# A minibinder against a fungal fibrillin-domain protein

A tryptophan marks this site, set in a loop beside a tyrosine and an arginine and close to hydrophobic side chains from nearby strands. It belongs to a plastid lipid-associated protein/fibrillin conserved domain-containing protein from Eurotiomycetidae, and the sequence used here may be a single domain. The binder has 64 residues and meets the site with two helices and their adjoining loops. Every structure and outcome below is computed, and none has been confirmed by experiment.

Target: MSSASPLQIAASIAAAKVRSRISRTSHSRYPWLFISPESKDDVRSVVQTWLSDKGVLEQVSREINTTSSADLSHRVEEFYPIVWTGRPGILKTPFPGKTLVIVGLEYVNSDNGLPHLSKTELFAGDFILVSGDQDLQFSNKGGGTSLFIILKNEGQ

Starting binder: MDIKEEFREALSYLKDFPSGSAEYLIKFLLNFRPPDVDEEDYEELKKIAKAFVKENYPGLKFKF

Co-folded model of the target and the binder:
Amino acid sequence: MSSASPLQIAASIAAAKVRSRISRTSHSRYPWLFISPESKDDVRSVVQTWLSDKGVLEQVSREINTTSSADLSHRVEEFYPIVWTGRPGILKTPFPGKTLVIVGLEYVNSDNGLPHLSKTELFAGDFILVSGDQDLQFSNKGGGTSLFIILKNEGQ
Amino acid sequence: MDIKEEFREALSYLKDFPSGSAEYLIKFLLNFRPPDVDEEDYEELKKIAKAFVKENYPGLKFKF
């Protein structure tokens, strides 16, 4: 890639900032490190850049019924970053009636922060849409950082 | 460590989040099923989450 996109740049910067927010928790059976609430501000620019990205709007309109950047912006209910630690488990139907967007803040794959889905890797700034009504299975290798964006569905 | 104690510790890190973020983070935490957690444990975790919300986010209308 000869140059990084604004979204890729924003994601990479956010990954470093989010990691600086880690709250210490040792020996947790949960697959993520606890991070301070300030981390939400670290990823806000990623969300804003994601909402304005032309390629994002093209991809999202194909996968869910949305026609504009303004509509997509209104569908964002919540977002937060996650630093993965690789504990295995199943996230059971986490967001009923919602769409989950997983954005790689750095390279992630099914071993370190991408649940077991048809897509096996994300580069920084790449994303995948997942139904909030499905179970998500996580591996036990961890080490990645991603951003969750929760979207409300138009039809419920 | 006991799953209930570990869950309470995990919840304690959420006390300083805004209620909108806390709602999703508590659901995320509660809905994650480690392999060694059975249905009885999960029901107890729901009770612990309800108590946590009542104490720390009393205005939050929260359904599991």

Each step makes one or more swaps in the baseline, the best design up to that point.

## 1. F28M

With F28M, the predicted affinity of the binder for the target rises sharply. Binder F28, in the second helix, packs against target W32, I82, W84, L91 and F148. Methionine keeps W32, L91 and F148 and exchanges I82 and W84 for Y80 and P94. Elsewhere, binder Y24 reaches target Y80, and binder P18 reaches target K40.

The pocket is greasy, and a flexible thioether chain probably follows its shape better than a rigid ring does. F28M enters the baseline.

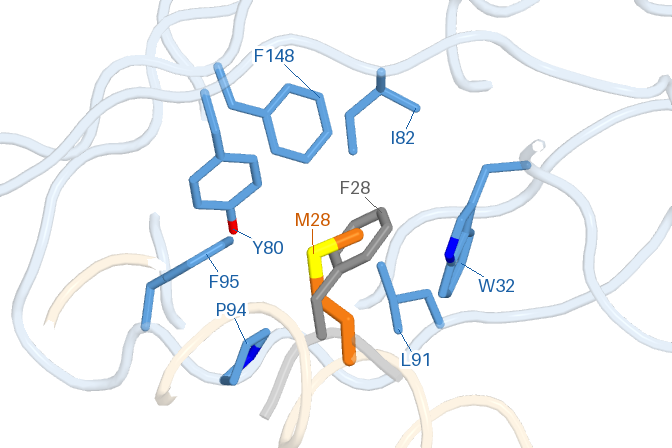
F28M among target W32, Y80, L91, P94 and F148, with the old side chain in gray, the new one in orange and target residues in blue. These views use one predicted model apiece and draw its polar contacts as dashes; only those that persist from model to model count as bonds in the text.

## 2. I3D/E6Y/A10L/F32Y

Assuming the binder acquires I3D/E6Y/A10L/F32Y, the complex is predicted to be less stable. In the first helix, D3 turns a packing contact with target R29 into a salt bridge, while Y6 gives up the salt bridge and backbone hydrogen bond that E6 makes with that arginine. Binder L10 adds target Y30 to its contact with target F34.

In the loop after the second helix, binder Y32 hydrogen-bonds to the backbone of target P88 but lets go of I90 and L91. Binder L29 also leaves target W32. The new polar bonds may not repay these losses, though no one swap can be blamed. The baseline stands.

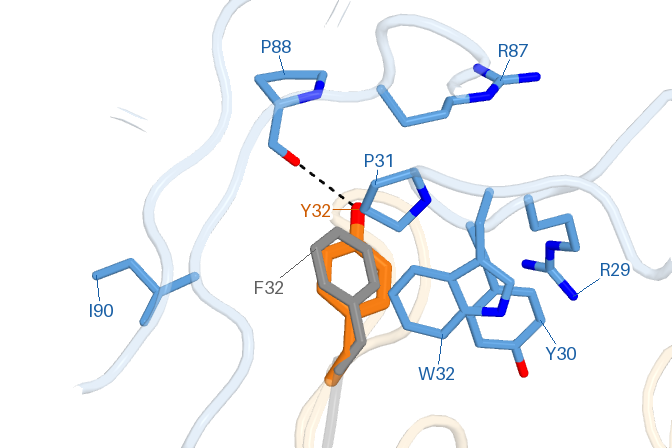
F32Y shown with target Y30, P31, W32, P88 and I90.

## 3. F7T/F17I/L25S/F32L

For binding to the target, F7T/F17I/L25S/F32L is predicted to be very harmful. The binder shifts on the surface. Its L32 abandons target Y30, P31 and the G89 to L91 stretch, and lies against W32, Y80, F95 and F148. Binder S25 loses target Y80, and I17 only grazes target P37, where F17 rests on S36 and P37.

Binder T7 gains a hydrogen bond to target Y30, but binder S21 loses its bonds to target K40 and E78. Shrinking so many hydrophobic side chains together plausibly removes the shape that fixes the binder in place. The set is dropped.

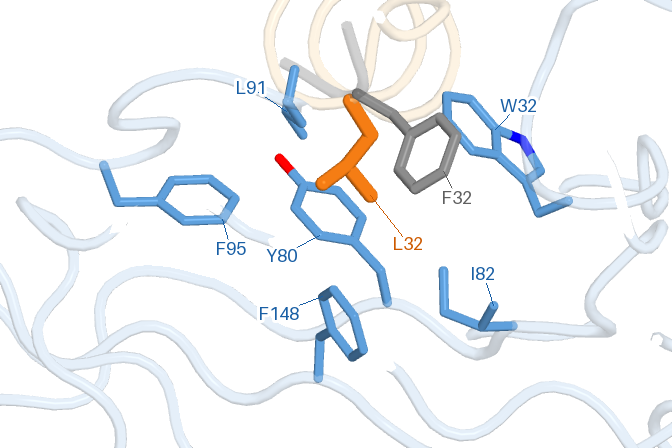
F32L near target W32, Y80, F95 and F148, with the old binder laid onto the new pose.

## 4. E6K/F17M/P18S/D36Y

E6K/F17M/P18S/D36Y on the binder: predicted binding is far down against the baseline. The variant has no reliable placement, so only the old contacts can be read. Binder E6 and D36 both form salt bridges with target R29, while binder F17 and P18, in the loop between the helices, touch target S36, P37 and K40.

Removing both acids and putting a lysine near the arginine could turn attraction into repulsion, although the swaps at 17 and 18 may also contribute. None is kept.

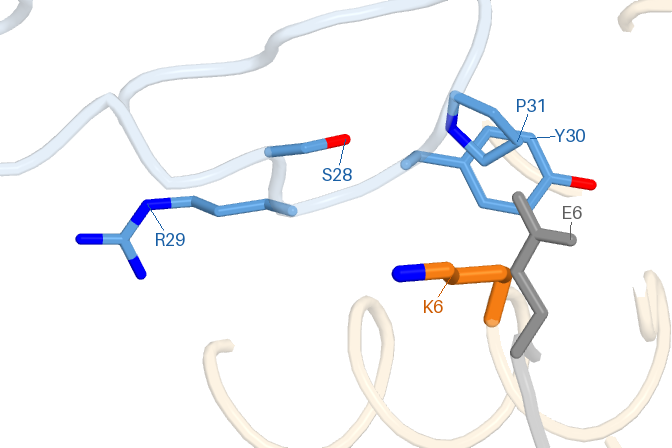
E6K beside target S28, R29, Y30 and P31.

## 5. F7L

Predicted binding strength for the F7L variant seems lower than for the baseline. Both side chains only brush target Y30, so direct contact explains little. Binder E6 gains packing on target S28 and Y30, and binder S21 a backbone hydrogen bond to target E78, but binder L29 loses target W32. The phenylalanine may help position the binder's helices against each other. F7 stays.

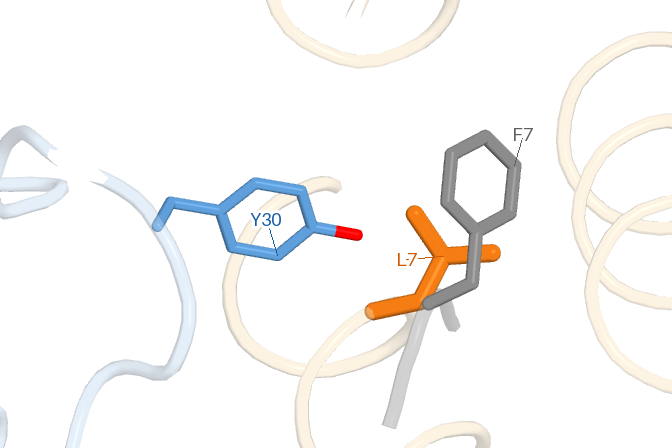
F7L and target Y30.

## 6. M1Q

With M1Q, the predicted affinity stays about where it was. Methionine and glutamine alike make only glancing contact with target R29. A residue at the tip of the chain, with so little to hold, probably has little influence on the interface. The baseline keeps M1.

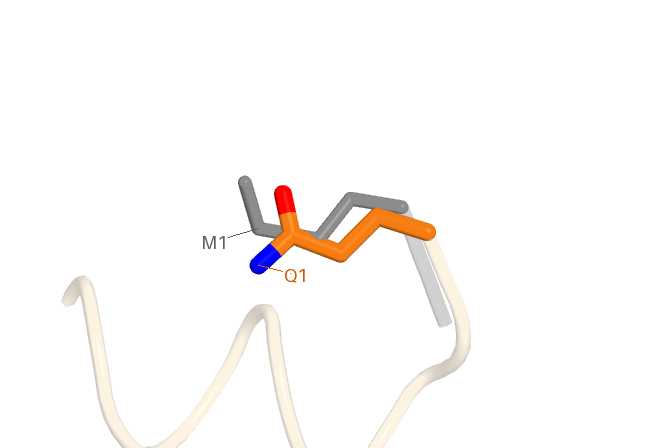
M1Q, with no target residue close enough to be drawn.

## 7. F7L/F17N/L25I/M28N

Assuming the binder acquires F7L/F17N/L25I/M28N, the modelled complex will be far less stable. No dependable pose emerges. In the baseline, binder M28 fills the pocket lined by target W32, Y80, L91 and F148, binder L25 leans on target Y80, and binder F17 covers target P37.

Asparagine is short and polar, an unlikely replacement on hydrophobic surfaces, and isoleucine branches closer to the backbone than leucine. F7L is already unfavorable alone, and the shares of the other swaps cannot be separated. The baseline is unchanged.

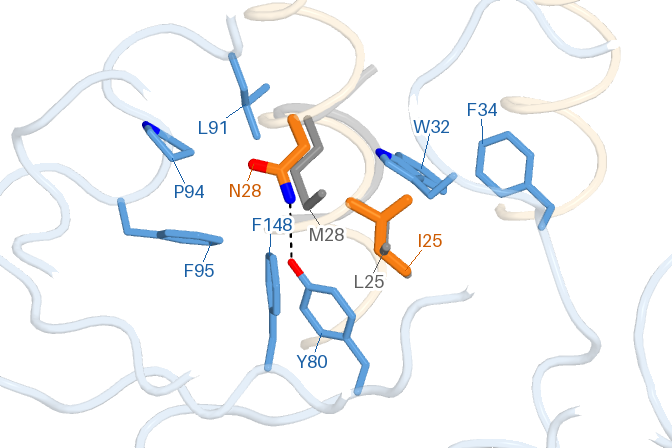
M28N and L25I with target W32, F34, Y80, L91 and F148.

## 8. E6M/F7Y/E9A/Y24L

For binding to the target, E6M/F7Y/E9A/Y24L is computed to be strongly harmful. Binder M6 still touches target R29 but has neither the salt bridge nor the hydrogen bond of E6. Binder A9 gives up the salt bridge from E9 to target R24, and Y7, like F7, skims target Y30.

In the second helix, L24 keeps target E78 and F95 and reaches I150, but loses Y80, P94 and the hydrogen bond to E77. Binder M28 also leaves target Y80, and binder L29 leaves target W32. Polar anchors and central packing weaken together, which probably accounts for the size of the fall. The set is discarded.

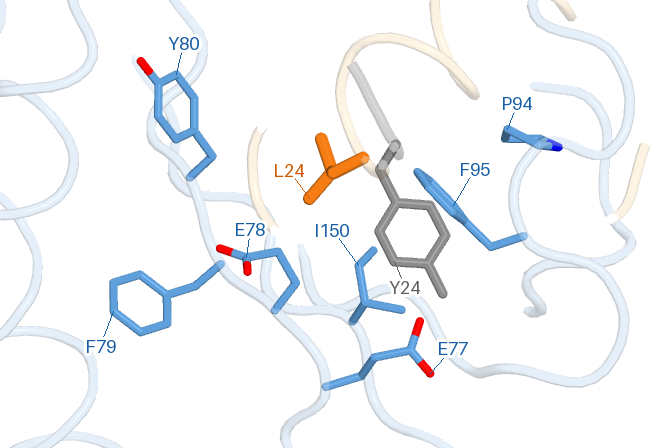
Y24L with target E77, E78, Y80, P94, F95 and I150.

## 9. L25G

L25G on the binder: predicted binding is down against the baseline. Leucine packs on target Y80, whereas glycine has no side chain to do so and only comes near target F34. Binder P18 and S21 both lose target K40, while binder Y13 picks up target H27. Glycine likely leaves a gap over the tyrosine ring and may also loosen the second helix. L25 is retained.

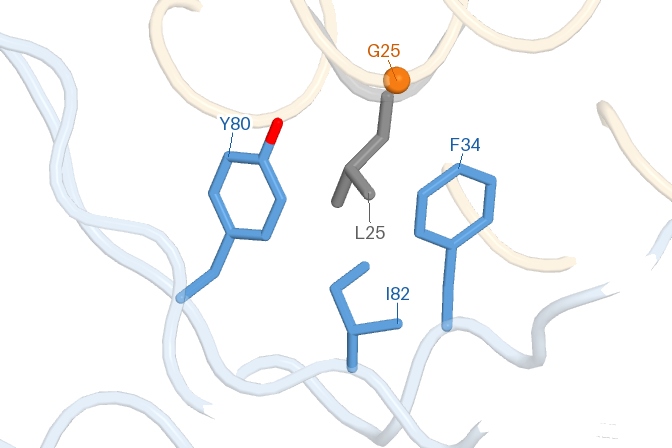
L25G with target F34, Y80 and I82.

## 10. F7Y

Binding strength for the F7Y variant seems lower than for the baseline in the prediction. Tyrosine packs more fully on target Y30 than phenylalanine does, and binder P34 reaches Y30 as well. However, binder L29 loses target W32 and binder P18 loses target K40.

Leucine and tyrosine at position 7 thus both cost the contact with the tryptophan. This suggests that the position acts through the binder's own packing, and that extra contact with the target need not help. F7 stays.

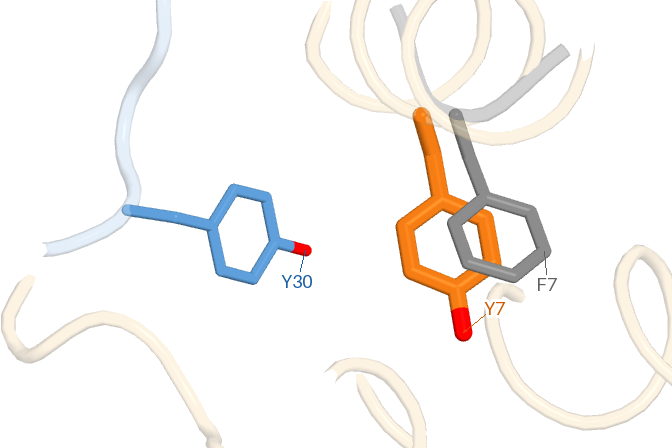
F7Y and target Y30.

## 11. F32G

With F32G, the predicted affinity falls steeply, and the binder no longer settles into a credible pose. Binder F32 lies between two segments of the target, Y30 to W32 on one side and G89 to L91 on the other. Glycine removes the ring that spans them and makes the loop more flexible. Because the swap is made alone, it is direct evidence that the modelled interface depends on this residue. F32 remains.

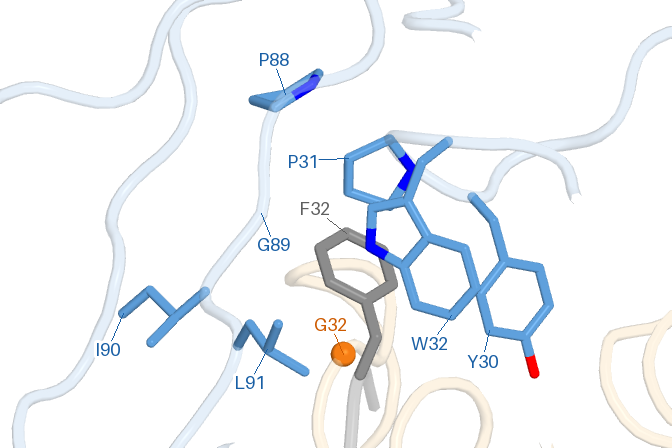
F32G between target Y30, P31 and W32 and target G89, I90 and L91.

## 12. E6Y/D16E/M28K/L29K

Assuming the binder acquires E6Y/D16E/M28K/L29K, the complex is expected to be much less stable. Its placement is too uncertain to give new contacts. In the baseline, binder M28 occupies the hydrophobic pocket, and binder L29 packs on target Y30, W32 and F34.

Lysines at both positions would bring charge into a largely nonpolar patch, probably at a high cost in lost hydration. E6Y also removes a salt bridge to target R29, while D16E lengthens an acid that touches target P37. The effects cannot be told apart, and none of the swaps is kept.

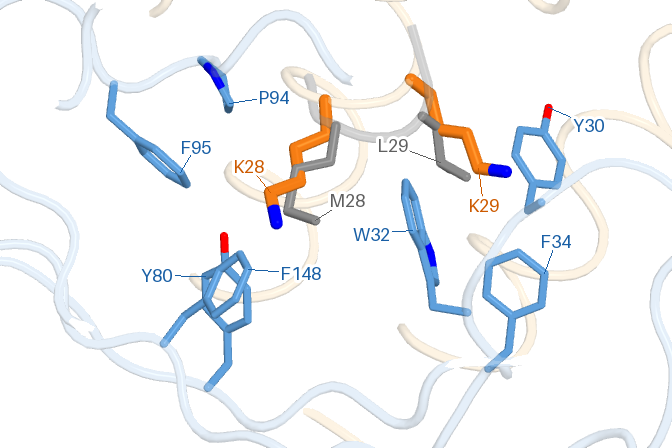
M28K and L29K near target Y30, W32, F34, Y80 and F148, with the variant laid onto the earlier design's pose.

## 13. Y24W

For binding to the target, Y24W is predicted to be harmful. Tryptophan touches target E78, F95 and I150, the same partners as leucine in step 8. It likewise loses Y80, P94 and the hydrogen bond to E77, and binder P18 comes away from target K40.

A larger and a smaller hydrophobic side chain miss the same contacts. Tyrosine therefore appears to suit this spot by combining a flat ring with a hydroxyl that can reach the glutamate. Y24 stays.

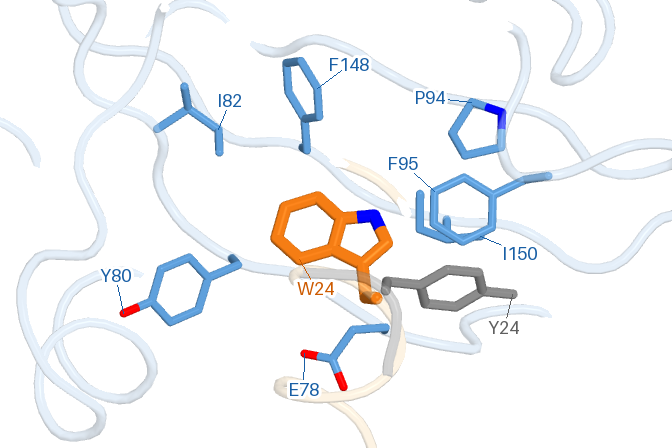
Y24W with target E78, Y80, P94, F95 and I150.

## 14. F17H/S21V/E23K/P34F

F17H/S21V/E23K/P34F on the binder: predicted binding is up against the baseline. Binder H17 keeps the packing on target P37 and adds a hydrogen bond to the backbone of target I35. Binder V21 replaces serine's hydrogen bonds to target K40 and E78 with packing on both, and on Y80. Binder E23 has no lasting partner, whereas K23 forms a salt bridge with target E77.

In the loop after the second helix, binder F34 extends proline's contact with target R29 to Y30. Binder N31 gains a hydrogen bond to the backbone of target T93, and binder F32 reaches target F138, while binder I3 and P18 lose their contacts. Better charge pairing and wider packing are both plausible causes, but no swap is isolated. All four enter the baseline.

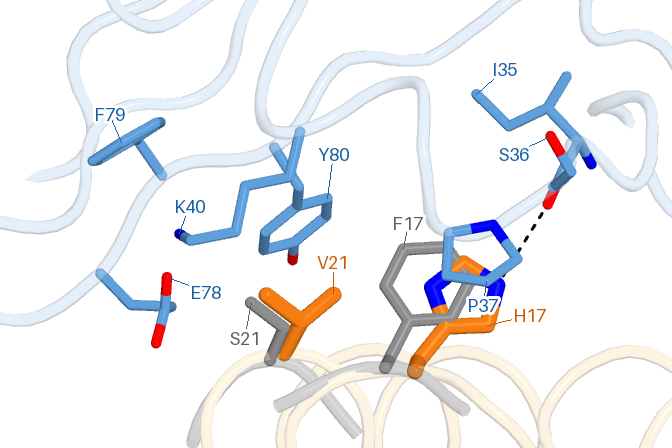
S21V and F17H with target I35, P37, K40, E78 and Y80.

## 15. H17Y

Predicted binding strength for the H17Y variant seems level with the new baseline. Tyrosine preserves histidine's packing on target P37 and its hydrogen bond to the backbone of I35, and adds packing and a backbone hydrogen bond at target S36. The additions bring no clear gain, so either polar ring appears adequate. H17 is kept.

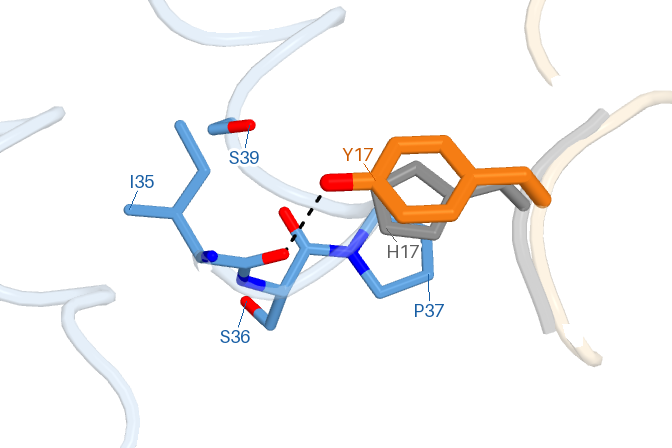
H17Y with target I35, S36 and P37.

## 16. L29E

With L29E, the predicted affinity of the binder for the target falls. Glutamate touches target Y30 and W32 just as leucine does, and the only contact lost is between binder Y13 and target S23. The contacts alone hardly explain the result. A likely reason is the cost of holding a charge against aromatic rings without a salt-bridge partner, which would also fit the lysine in step 12. L29 stays.

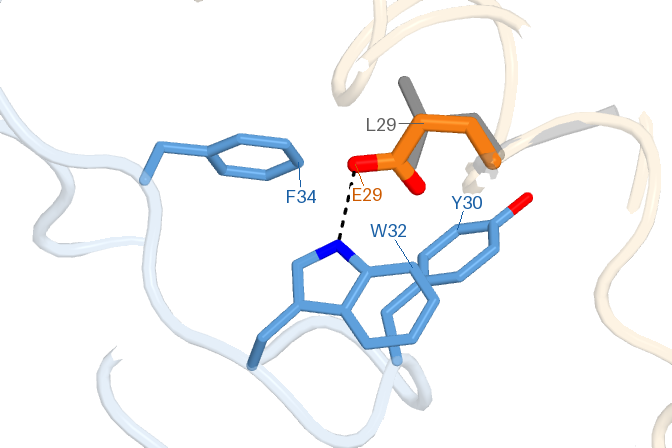
L29E with target Y30, W32 and F34.

## What the target asks of a binder

The best design is the one from step 14, which carries F17H/S21V/E23K/F28M/P34F and is predicted, with a confidently modelled interface, to bind far better than the start.

Final binder: MDIKEEFREALSYLKDHPSGVAKYLIKMLLNFRFPDVDEEDYEELKKIAKAFVKENYPGLKFKF

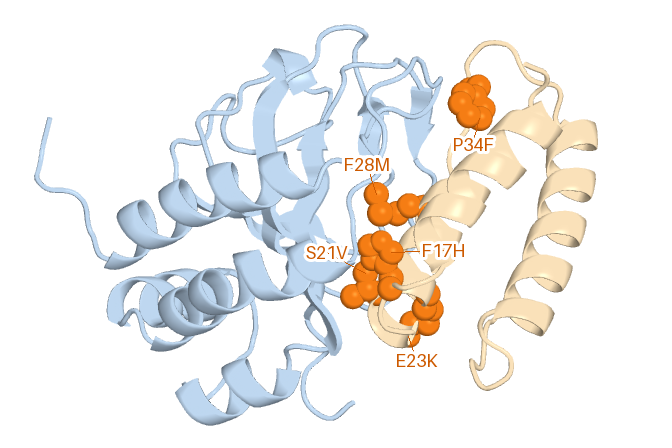
The final complex, with the target in pale blue, the binder in pale orange and the side chains that differ from the start as orange spheres.

The predictions favor a hydrophobic center built around target W32 and Y80. On the binder, this means methionine over phenylalanine at 28, a phenylalanine at 32 to span target W32 and the G89 to L91 stretch, and leucines at 25 and 29. Tyrosine is favored at binder position 24, where it both packs and bonds to target E77. Phenylalanine is preferred at 7, although it scarcely meets the target.

Around that center, the models favor complementary charges: binder E6 and D36 for target R29, binder E9 for target R24, and binder K23 for target E77. They also accommodate histidine or tyrosine at binder position 17, valine at 21 and phenylalanine at 34. Support for these outer choices comes mostly from combined swaps and is less certain.

The predictions argue against charged or small polar side chains in the center, glycine at binder positions 25 or 32, and leucine or tryptophan in place of binder Y24. They also disfavor added contacts at the edge that come at the expense of packing on target W32.